Reading binder edits against L-rhamnose mutarotase, one mutant at a time

The target is L-rhamnose mutarotase from Actinomycetes, an enzyme that interconverts the two anomers of the sugar L-rhamnose. The sequence used here may be one domain of it.

Target: METVALHTRLKPGQEEAYEAAHARIPDDLDAALRAAGVRSWRIWRSGLDLFHVVEVDDYAAMMEKMHGHPADIPWQEKMDEFLDAPLDYDSGSSAAKFVWELP

The binder is a 92-residue minibinder, and three of its segments do most of the work. A short N-terminal strand (Y7 to V9) runs alongside the target strand holding T3 and A5, joined to it by backbone hydrogen bonds. Helix 1 and helix 4 cover the neighbouring strands, where L6, H7, W44, F51 and V53 offer a largely greasy, aromatic surface. Around that patch are polar and charged residues: E2, R9, R42, S46, D49 and E55. All structures and rankings below come from computation, and only experiments could show whether any of these designs really binds.

Starting binder: KKKVRVYVVNDDDPEEAARVLAHIILTVLEAMDDDGDFSDARRKVRDAIARGSSIDEIFRIAIEESKGHPALQEFFQYLFEDYRRRRRRRAQ

In silico complex, binder last:
Amino acid sequence: METVALHTRLKPGQEEAYEAAHARIPDDLDAALRAAGVRSWRIWRSGLDLFHVVEVDDYAAMMEKMHGHPADIPWQEKMDEFLDAPLDYDSGSSAAKFVWELP
Amino acid sequence: KKKVRVYVVNDDDPEEAARVLAHIILTVLEAMDDDGDFSDARRKVRDAIARGSSIDEIFRIAIEESKGHPALQEFFQYLFEDYRRRRRRRAQ
């Protein structure tokens, strides 16, 4: 099991709409995330900043399963309305995955 | 242009987990520092890393320095408790 931390940011004025959308996510999205190995997904908001902690069996496998998934596509379109820099499963693997090593 | 940054913390390597967590803390403090609110916090965490401080100490700094931002403080507290739970399970 892996813990994944990530940071996203809201467009100004979208705070309430974002939280309302997460009050209850669609049942098919919830089922897809669980089938992809997600055990929990927590989000904290401070102003426009969103901090995520995801507990997942294997993050790379989750990314592969969710890419292009019918339940995720409309959800990501909705998130594009709220987020200044939305999570991009494709670009994230090439641009955003980062492991820090001290010299 | 901001990029979404994703950090994976692996159960199987506690030294790597600590390095990744320290980097998460710095990166998040940097992201929150748009108006300088966290410049002192960032310096304290960098100094702690340079001293070879434990990740426990680094988390305590971050939690104290995020006192005025309850959501950020809860995020750091959750990550710290998650790290401690995993460490305890490995020790059992």

The starting binder is the first incumbent. Each mutant is compared with the incumbent of its moment and replaces it only if it ranks better.

The first mutant is M32Y, near the end of helix 1. It ranks far worse, so the incumbent stays. In the incumbent, the target's D49 and F51 both sit against M32, a flexible, unbranched side chain. With tyrosine the model no longer settles on a trustworthy placement, so there are no new contacts to read. A plausible reason is that the bulkier, stiffer ring is hard to fit in the space methionine filled.

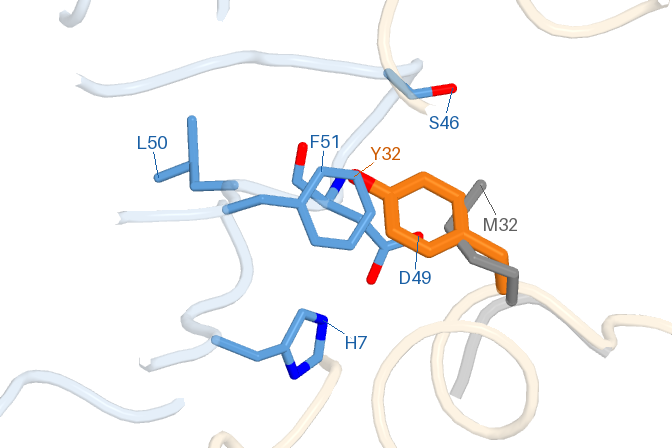
M32Y laid onto the earlier design's pose, near the target's H7, S46, D49, L50 and F51; old side chain gray, new one orange, target residues blue. Dashes in these pictures mark polar contacts in a single prediction; a bond that most other predictions lack is treated as absent in the text.

Next come four edits together, K1S + V4P + Y7F + N10K, all in or beside the N-terminal strand. This mutant ranks better and becomes the incumbent, so all four are carried forward. S1 makes only a marginal contact with D84. P4 keeps the contact with T8 but gives up A85. F7 keeps its backbone hydrogen bond with A5 and loses the contact with F98. K10 gains a salt bridge with E2, where N10 had only a slight contact. Opposite charges at position 10 are an attractive explanation, but the edits came as a set, so none can be given the credit.

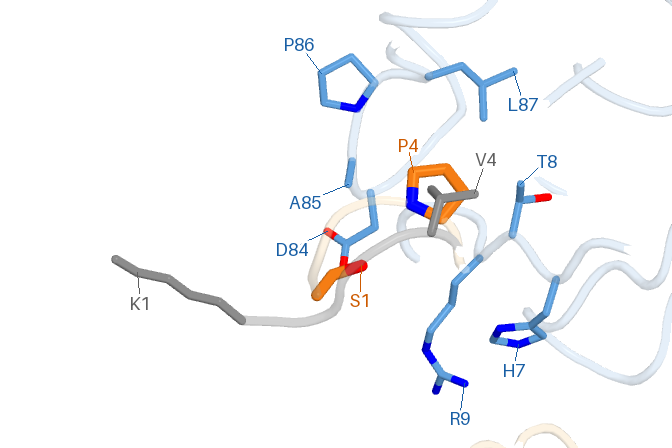
V4P and K1S beside the target's H7, T8, R9, D84, A85, P86 and L87.

The next edit is F75M, in the middle of helix 4. It ranks worse, and the incumbent stays. F75 lies against W44, F51 and V53, the heart of the greasy patch, and M75 touches the same three residues. The binder settles a little differently: R85 gains a salt bridge with E55, while A71 loses its contact with S46. Those contacts don't explain the drop. One possibility is that losing an aromatic ring beside W44 and F51 costs something a contact list doesn't show.

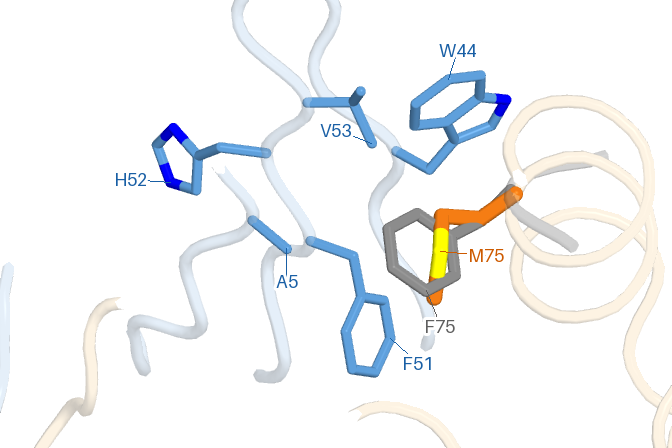
F75M beside the target's A5, W44, F51, H52 and V53.

Then another group of four, K3G + R5K + M32A + Y78T. The modelled interface deteriorates, and none of the four is kept. At the N-terminus little changes: G3 has a faint contact with H7, and K5 keeps the backbone hydrogen bond with H7 that R5 made. The larger losses are on the helices. A32 is too short to do more than graze D49 and F51, and T78 loses the hydrogen bonds to R42 and E55 while still touching W44 and V53. Either loss could matter, and this mutant can't separate them.

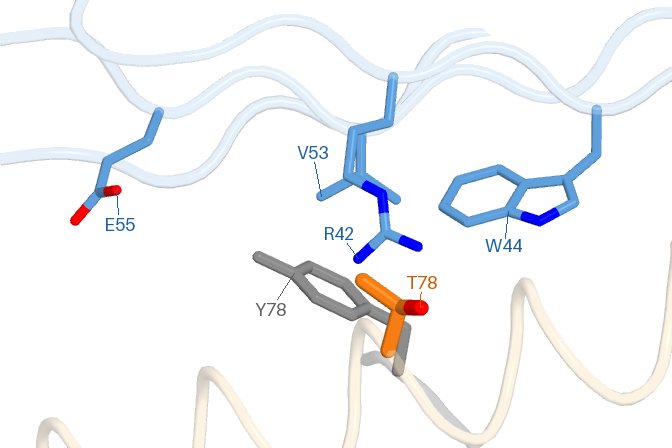
Y78T beside the target's R42, W44, V53 and E55.

Y78L tests that helix 4 position alone. It ranks far worse, and the incumbent stays. Y78 does two jobs: its ring lies against R42, W44 and V53, and it hydrogen-bonds to R42 and E55. Leucine is greasy enough for W44 and V53 but can't form those hydrogen bonds, and the model finds no placement it can trust. The likely problem is an unmet polar need next to the greasy one.

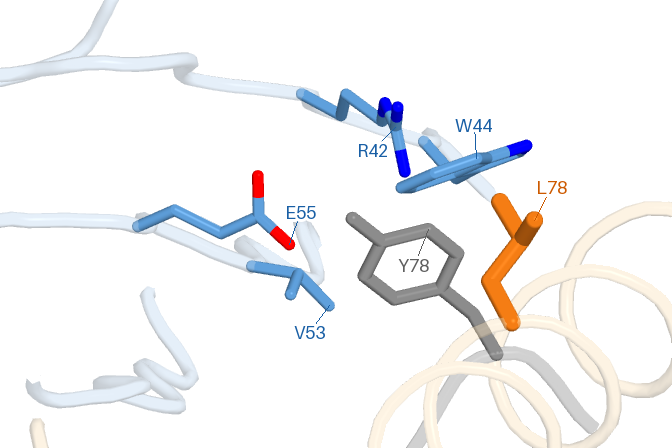
Y78L beside the target's R42, W44, V53 and E55.

D82N sits one helical turn further along. It is predicted to be harmless, ranking about the same, but it isn't adopted. D82 hydrogen-bonds to T3 yet lies near E55, which carries the same negative charge. N82 removes that clash of charges and hydrogen-bonds to both T3 and E55, and R85 gains a salt bridge with E55. This looks better on paper, but the ranking doesn't reward it, and the contacts don't say why.

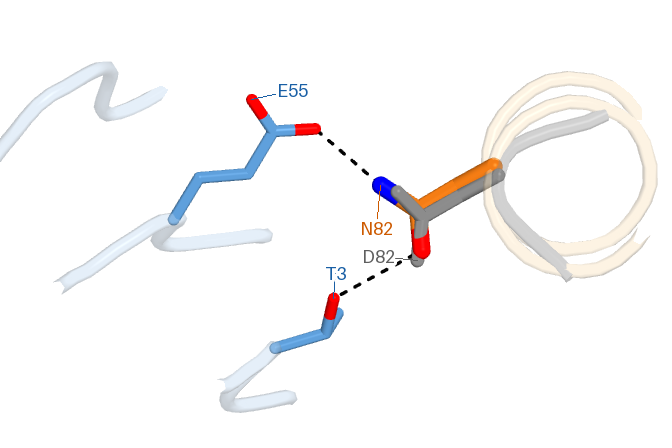
D82N beside the target's T3 and E55, with the old binder laid onto the new pose.

V8F changes the middle of the binder's strand. Its predicted affinity is lower, and the incumbent stays. V8 rests against E2 and Y59. F8 keeps Y59 but swaps E2 for V4, and the whole binder moves, with L79 losing V53 and D82 losing its packing against T3. The larger ring probably needs more room than this spot offers, at the expense of contacts on helix 4.

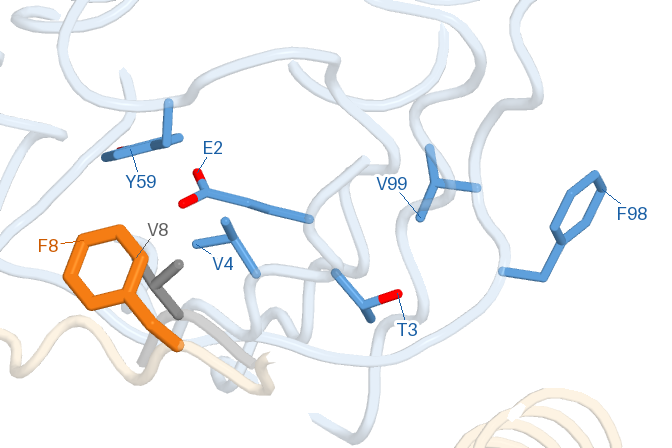
V8F beside the target's E2, T3, V4, Y59, F98 and V99.

V28F is on the face of helix 1 that looks down on the strands. It ranks far better and becomes the incumbent, so F28 is carried forward. V28 reaches only F51, whereas F28 touches L6, H7 and F51. The gain comes even though K10 loses its salt bridge with E2 and D34 loses the one with R9. The simplest reading is that a large aromatic side chain covers much more of this greasy patch than valine can.

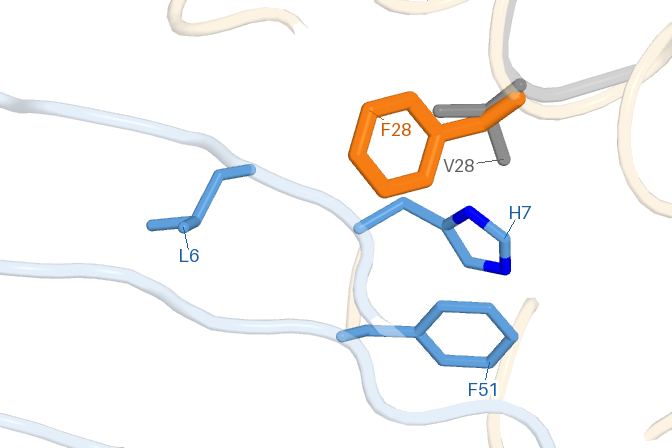
V28F beside the target's L6, H7 and F51, with the old binder laid onto the new pose.

Y78T now returns by itself, with F28 in place. It ranks worse, and the incumbent stays. Again T78 keeps W44 and V53 but loses the hydrogen bonds to R42 and E55 and the contact with R42. New contacts appear elsewhere, from H69 to F51 and from R86 to E2, without making up for it. Threonine has a hydroxyl group, but it is probably too short to replace tyrosine's reach.

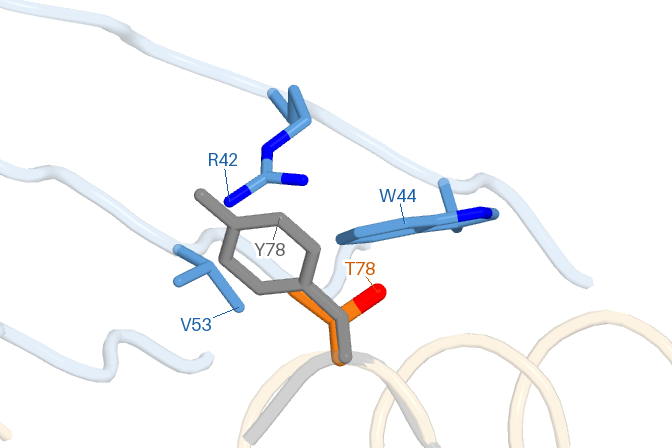
Y78T beside the target's R42, W44 and V53, with the old binder laid onto the new pose.

Y78V is the next mutant. This edit too is predicted to be harmful, and Y78 stays. V78 touches W44 and V53 just as T78 does, and it has no polar group to offer R42 or E55. The binder shifts and H69 picks up F51, but this doesn't rescue the ranking. As with leucine, a purely greasy side chain seems to meet only half of what this spot asks for.

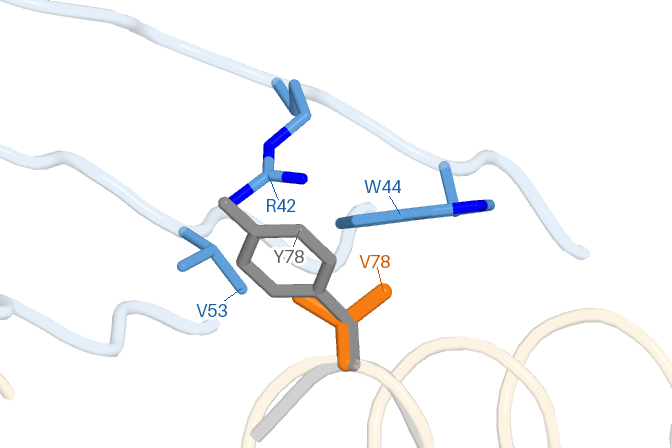
Y78V beside the target's R42, W44 and V53, with the old binder laid onto the new pose.

Y78S completes the set at this position. It ranks far worse, and the incumbent stays. S78 shows the opposite half of the problem: it keeps a hydrogen bond to R42, but its only packing is against W44. The binder moves and picks up a few contacts, including V6 with L6. Keeping some polarity without the bulk appears not to be enough.

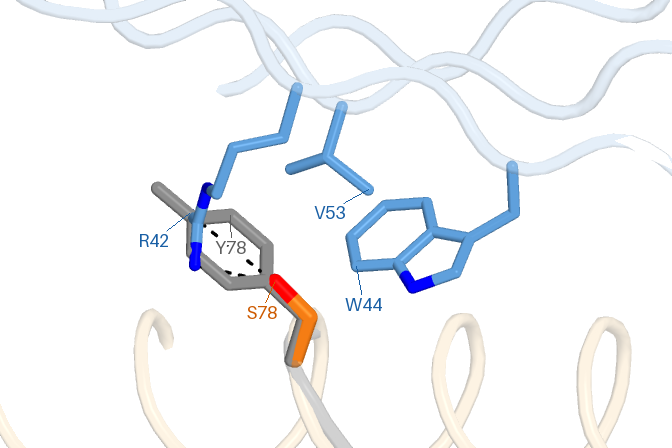
Y78S beside the target's R42, W44 and V53, with the old binder laid onto the new pose.

F75I goes back to the middle of helix 4. The ranking hardly moves, and the incumbent stays. I75 still covers W44 and F51 but gives up V53. As the binder shifts, V6 gains L6 and H23 gains W100, while A71 loses S46 and L72 loses F51. Gains and losses may roughly cancel, which would fit the flat result.

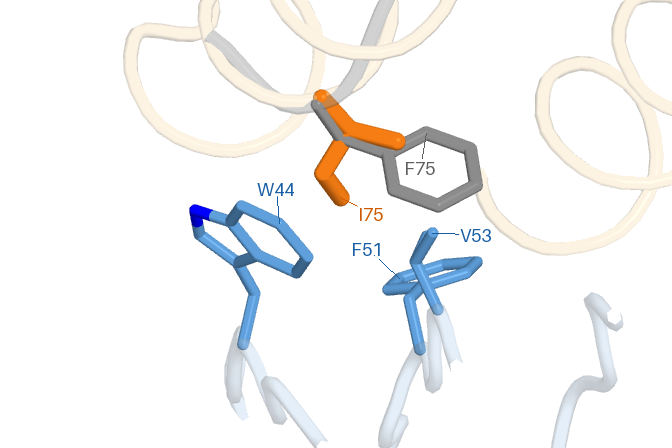
F75I beside the target's W44, F51 and V53, with the old binder laid onto the new pose.

F28I tests the helix 1 position again. The mutant ranks worse, so F28 stays. I28 keeps H7 and F51 but loses L6, though V6 now reaches L6 instead. Isoleucine is just as greasy, so the difference probably lies in the size and flatness of the phenylalanine ring.

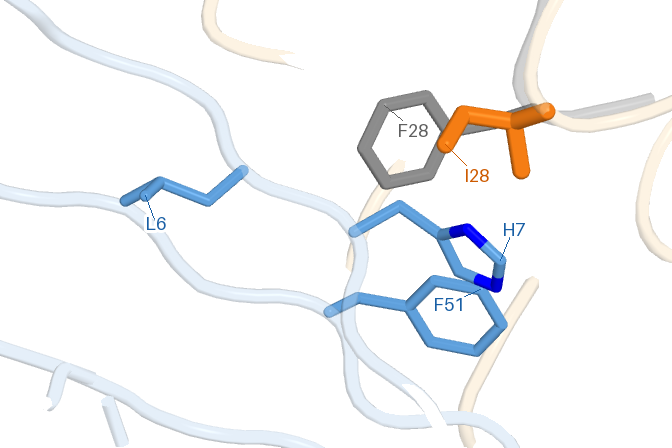
F28I beside the target's L6, H7 and F51.

F7L is on the binder's strand. The modelled interface deteriorates, and F7 stays. The backbone hydrogen bond with A5 is intact, as expected for an edit that changes only the side chain, and two small contacts are gained, V8 with V4 and F28 with A5. Nothing in the contacts accounts for the loss.

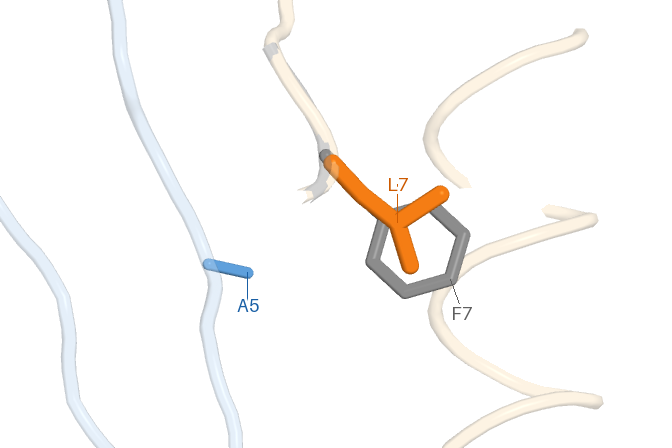
F7L beside the target's A5.

A71V is near the start of the helix 4 contact surface. Predicted affinity falls, and A71 stays. A71 sits against S46, F51 and A96. V71 keeps S46 and F51 and trades A96 for W44, while E74 loses its own contact with W44. The extra bulk may be crowding a place where the helix lies close to the target.

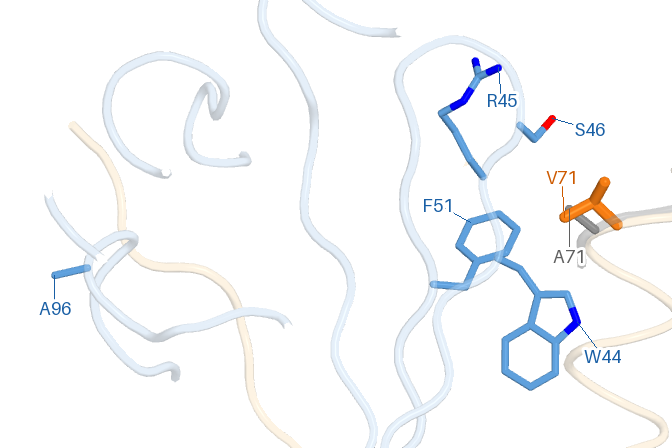
A71V beside the target's W44, R45, S46, F51 and A96.

F75M is then tried again, this time with F28 in place. It ranks better and becomes the incumbent, so M75 is carried forward. M75 touches W44, F51 and V53, exactly as F75 did. What changes is around it: the binder shifts, H23 gains A95, T27 gains Y89 and F28 gains A5, while E74 loses its hydrogen bond and packing with W44 and L79 loses V53. The same edit ranked worse when position 28 was valine. Perhaps flexible methionine lets the helices settle around the larger F28, but that is a guess.

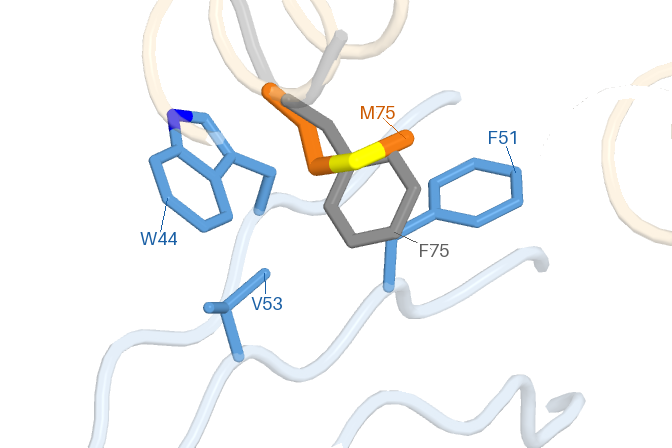
F75M beside the target's W44, F51 and V53, with the old binder laid onto the new pose.

That mutant is the overall best. It carries K1S + V4P + Y7F + N10K + V28F + F75M and ranks far better than the starting binder, with a confidently modelled interface.

Final binder: SKKPRVFVVKDDDPEEAARVLAHIILTFLEAMDDDGDFSDARRKVRDAIARGSSIDEIFRIAIEESKGHPALQEMFQYLFEDYRRRRRRRAQ

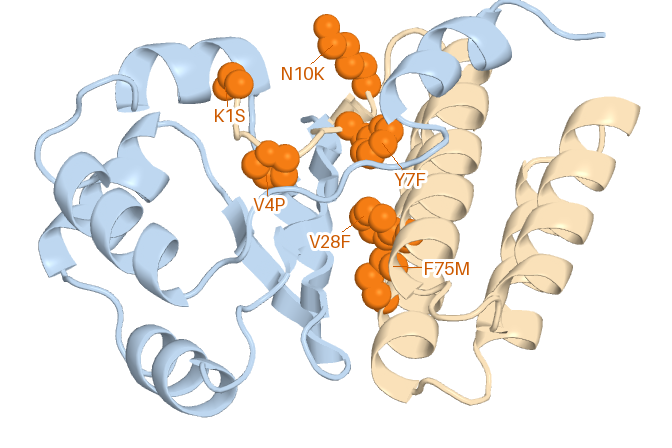
The whole final complex, target pale blue and binder pale orange, with the side chains that differ from the start as orange spheres.

What does this target want from a binder? The predictions favor a large aromatic side chain at position 28, over L6, H7 and F51; valine and isoleucine both rank lower there. Position 78 needs bulk and polarity in one side chain, to cover W44 and V53 while hydrogen-bonding to R42 and E55. Tyrosine does both, and leucine, valine, threonine and serine all fall short. Position 75 needs a greasy side chain against W44 and F51, but the best choice depends on position 28: phenylalanine beside V28, methionine beside F28.

Small or slim side chains suit the tight spots, with alanine favored over valine at 71 and valine over phenylalanine at 8. At 32, methionine is favored over tyrosine; alanine was tried only within a losing group, so its own effect is unknown. At 7, phenylalanine ranks above leucine, while its advantage over tyrosine is untested in isolation, as are the separate effects of S1, P4 and K10. At 82, aspartate and asparagine are about equal.

The things to avoid are purely greasy replacements where R42 and E55 want a polar partner, short side chains over the aromatic patch, and added bulk where the backbones run close. It also pays to retest a rejected edit once its neighbours have changed.